The surface covered by the starting binder on its target, a DUF222 domain-containing protein from Gordonia, took in the hydrophobic side of a helix, a neighboring strand and residues near the C-terminus. The binder was a 71-residue miniprotein with three helices. All structures described here were predicted, and changes in binding reflect a model's assessment of each variant's interface, with nothing measured.

Target sequence: MPEAHDLTDAWLVDATRQLADPPGDVDRLISSISAGLNRIRRPARALATDGLRIKITDAILKQMIAIRTRRQLGRLVVFAAIDGAGDTITGIRVGLVARYADDLIALSDRVRDIVEDILLETIGPDSSAEARRNIAVRWQDVYTREWLSGL

Starting binder: SAEELVEELKELLREIARLKKRRKSRRRKREIKRLIRRGRKVIREFFREYGPDLEMFRAARYLVKVFEEIN

This is the structural model for those sequences.
């Protein structure tokens, strides 16, 4: 059986397939962008934390992941999902853009460490325990042009 | 607002698609490049204001593809 990240890469295979769809169907792209607004319009999901009633939301976690990963590793986060129900979290999925010659295994480990640190700092060890065991890292694309990196 | 950025991007994408259907010319190429630059700025602002979004990244990749096609 291929390594476990092949099995955990189902969302990456789906995202890659969508990104690799035949070029030129701009109407599909416009529709997908419009549908994506529904995610942004959804109220931020408040998350339970250890011992303190400080409100942390999934939106805040997503931004912290993107900002800290960009700052510490110089890599663009293009997708972040905070899995769970209600105020609980069960997993985190992060998609990024690689550079040529990246050691993706080593960088994935560093991304997981960054996400784990954020969870410990915000949610706390008890409430984040399951999510810290379920941090999936996917590489959505390889850096091919300088102006993509400026995003 | 997110809605304003998305509507601007959608309009830019529609205009690029219309121009791609026209006969090749230096003017068409210049106009498409101008629209691509505007689109990149919109996407960058969206990422800055609202964080990561896979659909907006797909739009950025489409703009790169068009840029390569016209050059």
């Amino acid at each position: 059986m291929p390594e476990a990240h092949d099995l955990t890469d189902a969302w990456l295979v789906d995202a890659t397939r969508q990104l690799a769809d035949p070029p030129g169907d701009v109407d599909r792209l416009i529709s997908s962008i419009s549908a994506g607004l529904n995610r942004i319009r959804r109220p931020a999901r408040a998350l339970a934390t250890d011992g303190l009633r400080i409100k942390i939301t999934d939106a805040i976690l997503k931004q912290m992941i993107a900002i800290r990963t960009r700052r510490q590793l110089g890599r663009l986060v293009v997708f972040a999902a905070i899995d769970g129900a209600g105020d609980t979290i069960t997993g985190i999925r992060v998609g990024l853009v690689a550079r040529y010659a990246d050691d993706l295994i080593a960088l994935s480990d560093r991304v997981r460490d960054i996400v784990e640190d954020i969870l410990l700092e915000t949610i706390g060890p008890d409430s984040s325990a399951e999510a810290r065991r379920n941090i999936a890292v996917r590489w959505q694309d390889v850096y091919t042009r300088e102006w993509l990196s400026g995003l | 607002s997110a809605e304003e950025l998305v509507e601007e991007l959608k309009e830019l994408l529609r205009e690029i698609a219309r121009l791609k259907k026209r006969r090749k010319s230096r003017r068409r190429k210049r106009e498409i490049k101008r629209l691509i630059r505007r689109g990149r700025k919109v996407i960058r602002e969206f990422f800055r204001e609202y964080g990561p979004d896979l659909e907006m990244f797909r739009a950025a990749r489409y703009l790169v593809k068009v840029f390569e096609e016209i050059n």

Binder helix 1 lay along target Val26, Leu29, Ile30, Ile33 and Leu37, while helix 2 reached target Trp147 and Leu151. The following loop met the target strand at Val78, and helix 3 touched all three regions. This design was the first reference, the running best on which each trial was built and against which it was compared.

## Trial 1: Ala2Val

Ala2Val, at the start of helix 1, ranked about level with the reference. Alanine had only grazed target Leu37 and Ile40, whereas the larger valine packed against Ile40. Target Ile33 also exchanged binder Val6 for Lys10 as a partner. The replacement was not kept.

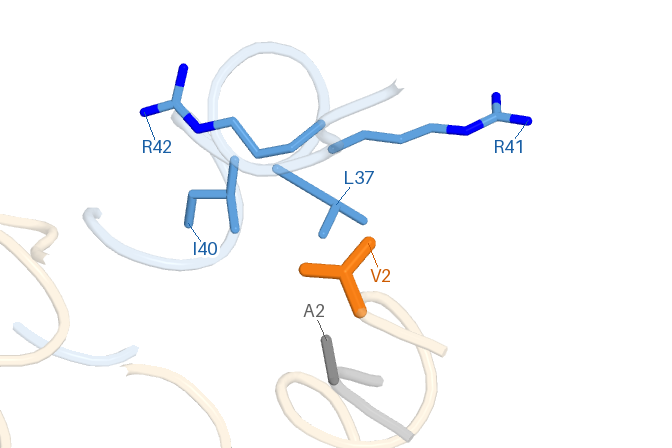
Ala2Val near target Leu37, Ile40, Arg41 and Arg42, with the old side chain in gray, the new one in orange and target residues in blue. Only one of the repeated predictions is pictured each time, with dashes for its possible hydrogen bonds; the text counts only contacts that most of the models share.

## Trial 2: Lys10Ala

Lys10Ala in helix 1 left predicted binding essentially unchanged and was set aside. Alanine still touched target Ile30 but could not make the lysine's hydrogen bond to target Ser34. That bond may have been worth little, or offset by new packing of binder Glu3 and Tyr50 against target Arg41 and Ile40, respectively.

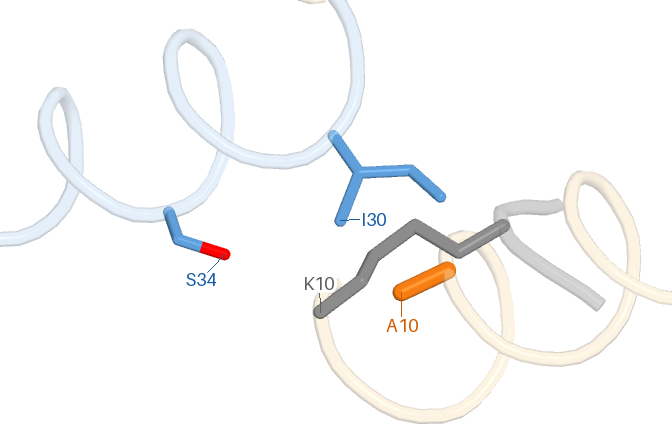
Lys10Ala beside target Ile30 and Ser34.

## Trial 3: Ile43Met

With Ile43Met in helix 2, the design scored below the reference. Isoleucine had rested against target Leu151, while methionine found no lasting partner, and binder Phe47 also lost target Leu76. The branched, less flexible side chain probably held this patch together better.

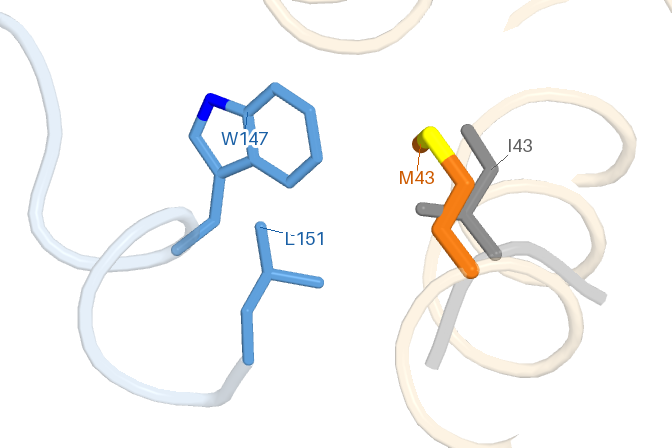
Ile43Met with target Trp147 and Leu151.

## Trial 4: Tyr62Leu

Tyr62Leu in helix 3 was computed to be unfavorable. Leucine retained the tyrosine's contacts with target Val26 and Leu29 and added Pro22, but the binder shifted. Helix 2 gained contacts with target Asp9 and Leu12, while binder Val6 and Leu13 lost target Ile33 and Leu29, respectively. The aromatic ring may have helped seat the binder in a way that a smaller hydrophobic group could not.

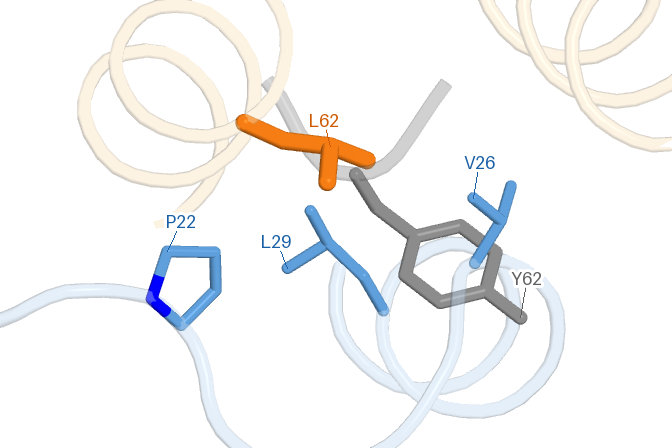
Tyr62Leu among target Pro22, Val26 and Leu29.

## Trial 5: Pro52Gly

The loop replacement Pro52Gly ranked far lower than the reference. Proline had nestled against target Ala66, Val77, Val78 and Phe79, and glycine offered only a backbone hydrogen bond to Val77. Removing the ring likely cost both hydrophobic packing and the stiffness that positioned the loop.

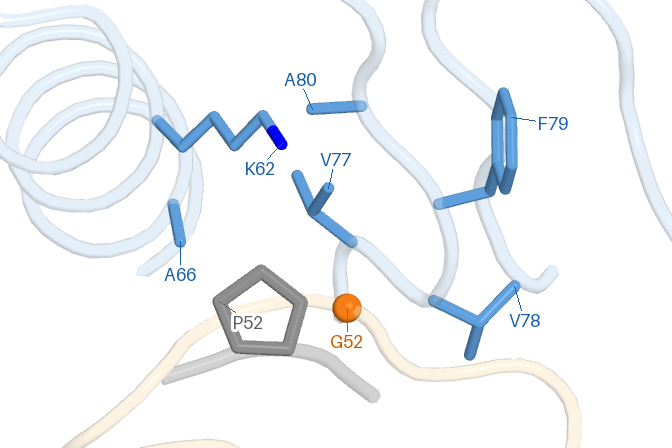
Pro52Gly facing target Lys62, Ala66 and Val77 through Ala80.

## Trial 6: Leu9Glu and Glu49Lys

Pairing Leu9Glu in helix 1 with Glu49Lys in helix 2 made little difference to the ranking, and neither was retained. Position 9 lost its faint contact with target Ile33, and position 49 went from brushing target Gln63 to brushing Ala44 and Ala59. The binder moved, with its Arg40 leaving target Trp147 for Leu12, so gains and losses may have balanced.

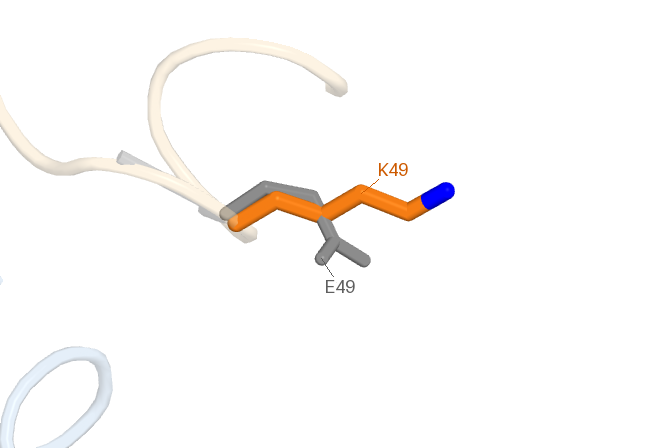
Glu49Lys, with the old binder overlaid on the new pose and no target residue near enough to draw.

## Trial 7: Glu49Gln

Glu49Gln scored on a par with the reference, which stayed in place. Glutamate had skimmed target Gln63, and glutamine formed a hydrogen bond with it involving the backbone. Binder Lys65 meanwhile lost target Pro23. The added polar contact brought no evident net benefit.

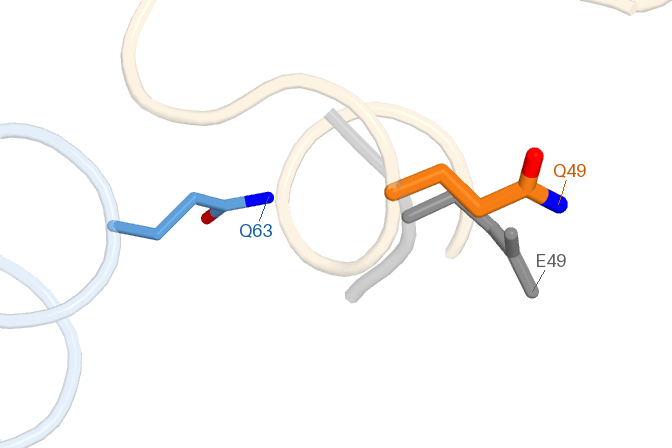
Glu49Gln next to target Gln63.

## Trial 8: Phe47Leu

The design carrying Phe47Leu in helix 2 was predicted to bind more tightly and became the reference. Phenylalanine had packed against target Leu76 and Leu151, whereas leucine made only glancing contact with target Leu7, Leu12 and Gln63 in a shifted pose. Binder Arg40 let go of target Trp147, binder Ile43 moved from target Leu151 to Leu12, and binder Arg44 gained packing and a salt bridge with target Asp9.

Helix 2 had thus traded the target's C-terminal residues for its N-terminal helix. Since leucine itself touched so little, the gain plausibly came from how the smaller side chain accommodated this arrangement. Similar moves toward target Leu12 had not raised the ranking in trials 4 and 6, so that contact alone did not explain it.

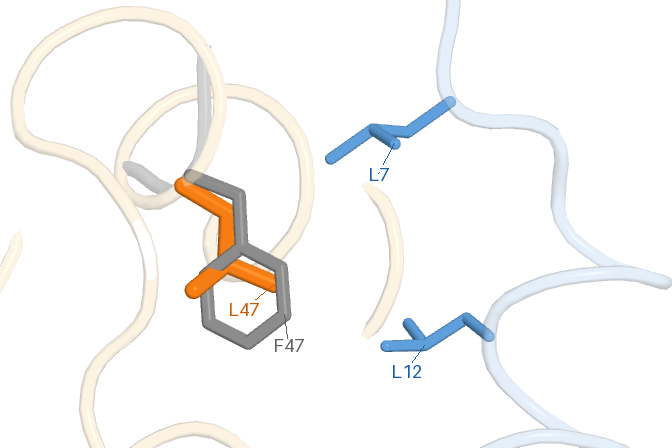
Phe47Leu near target Leu7 and Leu12, with the old binder overlaid on the new pose.

## Trial 9: Asp53Met

Asp53Met in the loop scored far below the new reference. Aspartate had shared a backbone hydrogen bond with target Val78, but the variant could not be placed reliably on the target. Methionine can make the same backbone bond, so the contacts did not explain the drop.

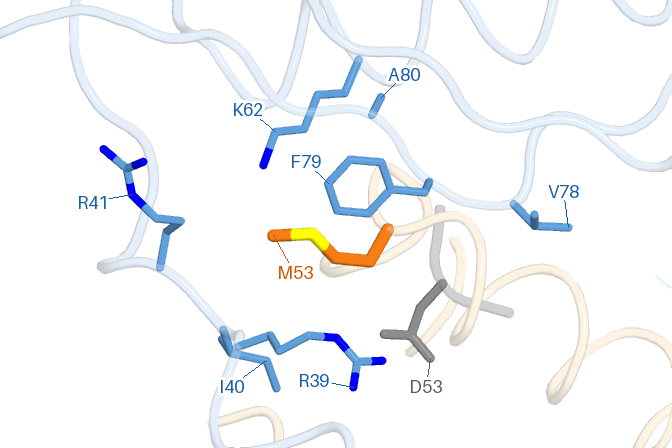
Asp53Met superimposed on the reference pose, near target Arg39, Ile40, Lys62 and Val78.

## Trial 10: Arg40Tyr

Arg40Tyr in helix 2 was computed to be roughly neutral and was not adopted. Arginine had lain just within reach of target Asp9, Leu12 and Val13, and the tyrosine settled against Asp9 and Leu12. Binder Arg44 lost its own packing on Asp9, suggesting that one contact had merely displaced another.

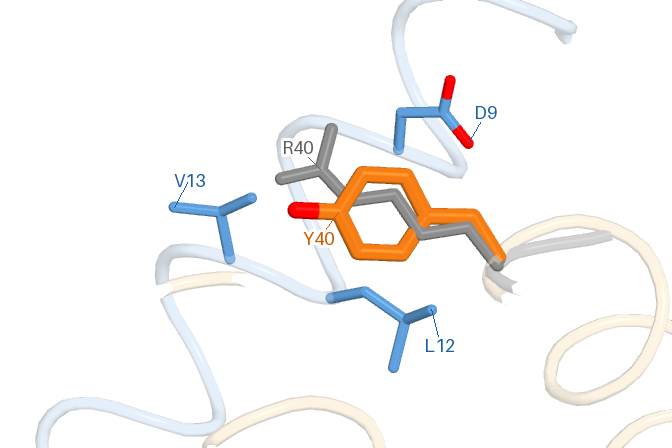
Arg40Tyr alongside target Asp9, Leu12 and Val13.

## Trial 11: Arg58Lys and Arg61Gln

Together, Arg58Lys and Arg61Gln in helix 3 were predicted to weaken binding greatly. Binder Arg58 had sat near the like-charged target Arg145, and lysine instead lightly touched target Leu19 and Leu29. Binder Arg61 had packed against target Thr16 and formed a salt bridge with target Asp21. Glutamine contacted target Thr16, Leu19 and Pro22 and hydrogen-bonded to the Thr16 backbone, but lacked the charge for that bridge. Its loss was a plausible cause, although neither replacement was tested alone.

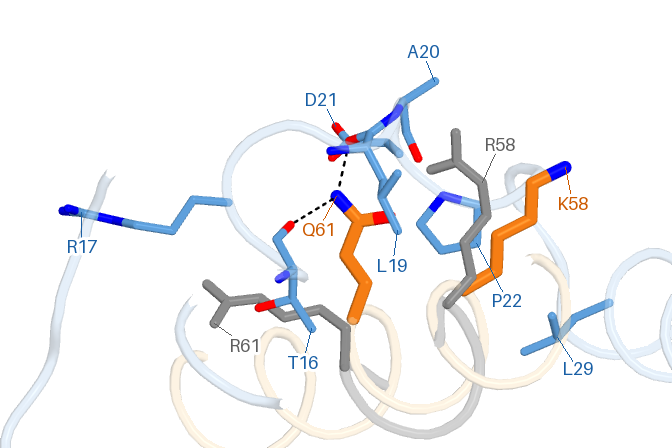
Arg61Gln and Arg58Lys with target Thr16, Leu19, Asp21, Pro22 and Leu29.

## Trial 12: Tyr62Glu

Tyr62Glu ranked much lower than the reference. Glutamate still reached target Val26 and Leu29 but lost Pro22, and the backbone hydrogen bond between binder Leu54 and target Val78 disappeared. A carboxylate is a poor match for a nonpolar patch. Taken with Tyr62Leu, the result suggested that this site favored a large aromatic side chain.

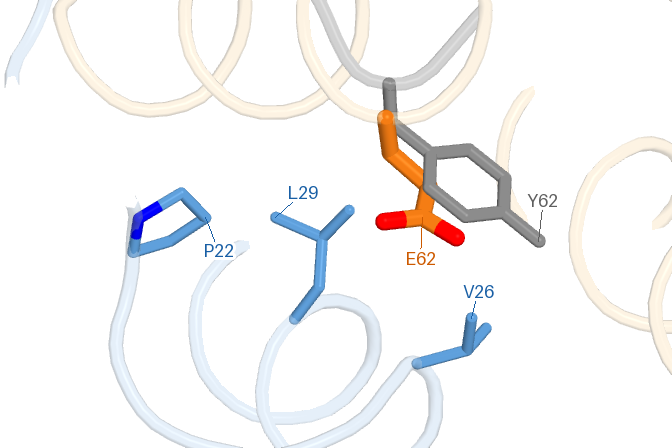
Tyr62Glu against target Pro22, Val26 and Leu29.

## Trial 13: Glu49Tyr and Phe57Thr

The combination of Glu49Tyr in helix 2 and Phe57Thr in helix 3 was computed to be strongly unfavorable. No dependable pose emerged, leaving the new contacts unknown. Binder Glu49 had scarcely engaged the target, whereas Phe57 had lain against target Trp11, Leu12, Leu76 and Val78. A small, polar threonine probably could not fill that hydrophobic site, though the tyrosine may also have contributed.

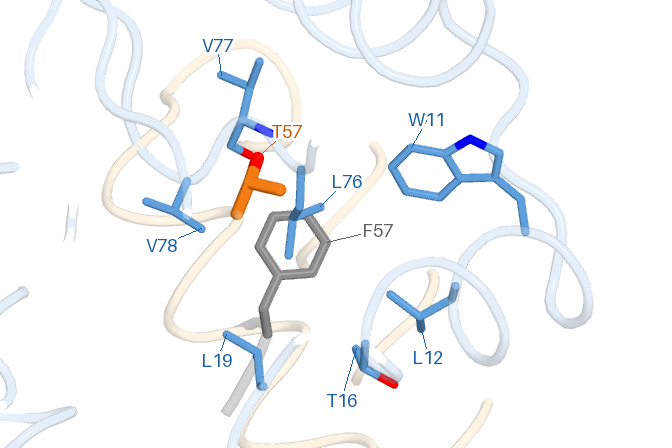
Phe57Thr superimposed on the reference pose, among target Trp11, Leu12, Leu76 and Val78.

## Trial 14: Glu55Phe and Val64Gln

The ranking hardly moved with Glu55Phe and Val64Gln in helix 3, and the reference stood. Phenylalanine preserved packing against target Ser32 and Ile33 while giving up the glutamate's hydrogen bond to Ser32 and salt bridge with target Arg145. Glutamine touched target Val13 as valine had. The ring's broader surface may have made up for the lost polar contacts.

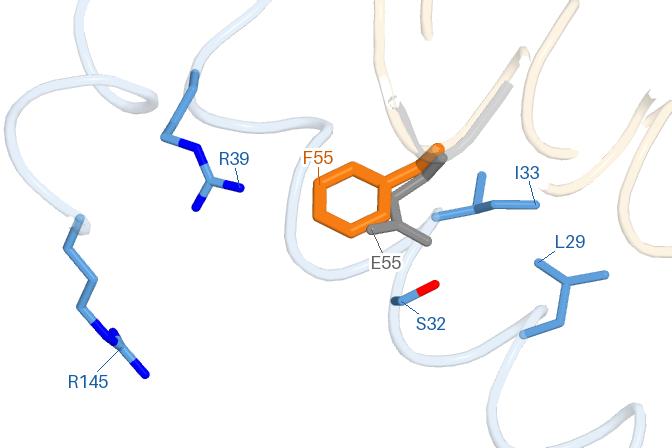
Glu55Phe near target Ser32, Ile33, Arg39 and Arg145.

## Trial 15: Leu9Ala

Leu9Ala in helix 1 was predicted to bind far more weakly. Leucine had only grazed target Ile33, yet the alanine variant had no trustworthy placement, an effect that so slight a contact could not explain. Glutamate had been tolerated here in trial 6, in a different background, so side-chain size may have mattered more than hydrophobicity.

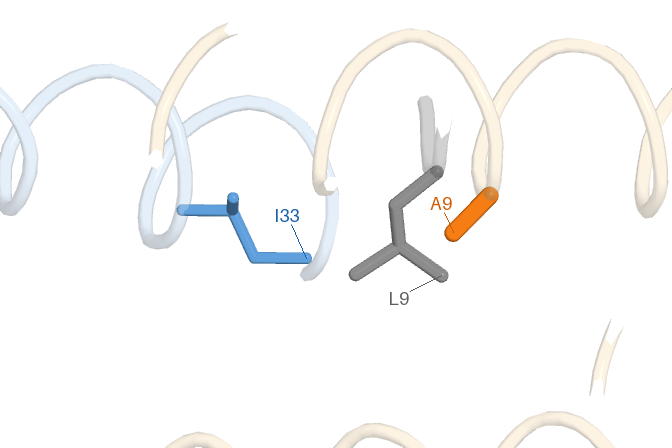
Leu9Ala superimposed on the reference pose, beside target Ile33.

## Trial 16: Asp53Met and Phe67Tyr

Asp53Met in the loop, combined with Phe67Tyr in helix 3, ranked higher, and both replacements entered the reference. Methionine kept the backbone hydrogen bond to target Val78 and added packing against target Ile33, Gly36 and Ile40, a surface suited to a long nonpolar chain. Binder Leu9 and Phe46 gained packing on target Ile33 and Leu37, respectively. Binder Glu55 lost its hydrogen bond to target Ser32 and formed a salt bridge with target Arg39.

Neither side chain at position 67 made sustained contact with the target. Yet Asp53Met alone had scored far below the same reference, so Tyr67 made the difference when methionine was present. The contacts did not reveal how, and Phe67Tyr was never tried by itself.

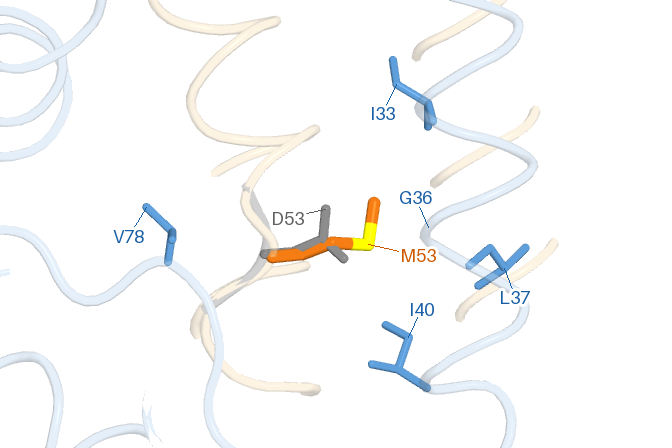
Asp53Met with target Ile33, Gly36, Leu37, Ile40 and Val78.

## Trial 17: Glu55Lys

Glu55Lys in helix 3 scored far below the updated reference. Lysine still lay against target Ser32 and Ile33, but the salt bridge with target Arg39 was gone, and binder Met53 lost target Ile33. Because an uncharged phenylalanine had been tolerated in trial 14, placing a positive charge near Arg39 may have mattered more than losing the acid, although the backgrounds differed.

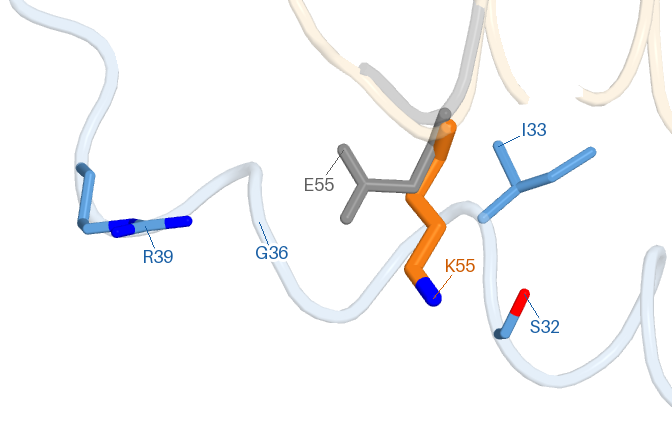
Glu55Lys facing target Ser32, Ile33, Gly36 and Arg39.

## Trial 18: Tyr50Phe and Pro52Phe

Predicted binding fell sharply with Tyr50Phe in helix 2 and Pro52Phe in the loop. At position 50, packing against target Ile40 dwindled to a light touch. Proline had fitted against target Lys62 and Val77 through Ala80, whereas phenylalanine met target Trp11, Ala66 and Val77, leaving the strand behind. This echoed Pro52Gly and pointed to a need for proline's compact ring, though the two replacements could not be separated.

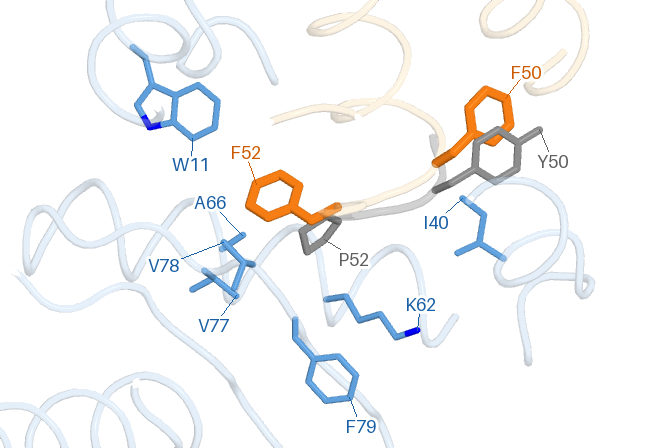
Pro52Phe and Tyr50Phe with target Trp11, Ile40, Lys62, Ala66 and Val77 through Phe79.

## The final design and the target's preferences

The best design came from trial 16. It carried Phe47Leu, Asp53Met and Phe67Tyr, ranked far higher than the start and had a confidently predicted interface.

Final binder: SAEELVEELKELLREIARLKKRRKSRRRKREIKRLIRRGRKVIREFLREYGPMLEMFRAARYLVKVYEEIN

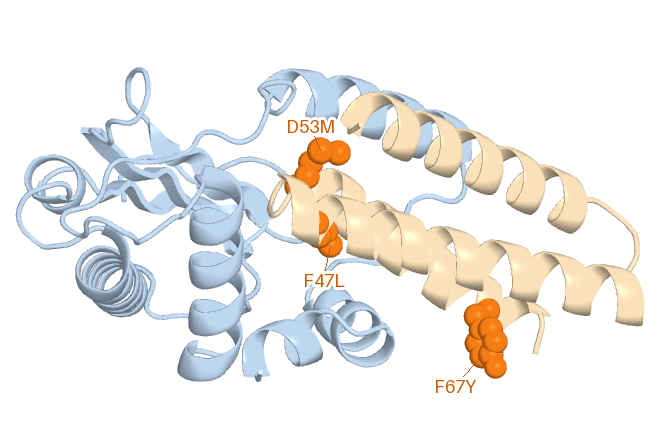
The whole final complex, with the target in pale blue, the binder in pale orange and side chains that differ from the start as orange spheres.

The predictions favored a binder that covered two target helices and anchored its loop on the strand. Binder Val6, Leu9, Leu13 and Phe46 supplied nonpolar packing along target Leu29 to Ile40, with aromatic Tyr62 over target Pro22, Val26 and Leu29. Branched Ile43 and aromatic Phe57 met the target's N-terminal helix at Leu12, and leucine was preferred to phenylalanine at binder position 47. At the strand, the favored arrangement was a rigid Pro52 followed by backbone hydrogen bonds from binder residues 53 and 54 to target Val78. Methionine at 53 was favorable only alongside Tyr67.

Around this core, the best-ranked model paired opposite charges: binder Arg44 with target Asp9, binder Glu55 with target Arg39, and binder Arg61 and Lys65 with target Asp21. Extra contacts at binder positions 2, 40 and 49 brought no clear gain. The predictions argued against alanine at binder position 9, methionine at 43, glycine at 52, a positive charge at 55, and leucine or glutamate at 62. On the less certain evidence of paired replacements, they also discouraged a bulky residue at 52, a small polar one at 57 and removal of the charge at 61.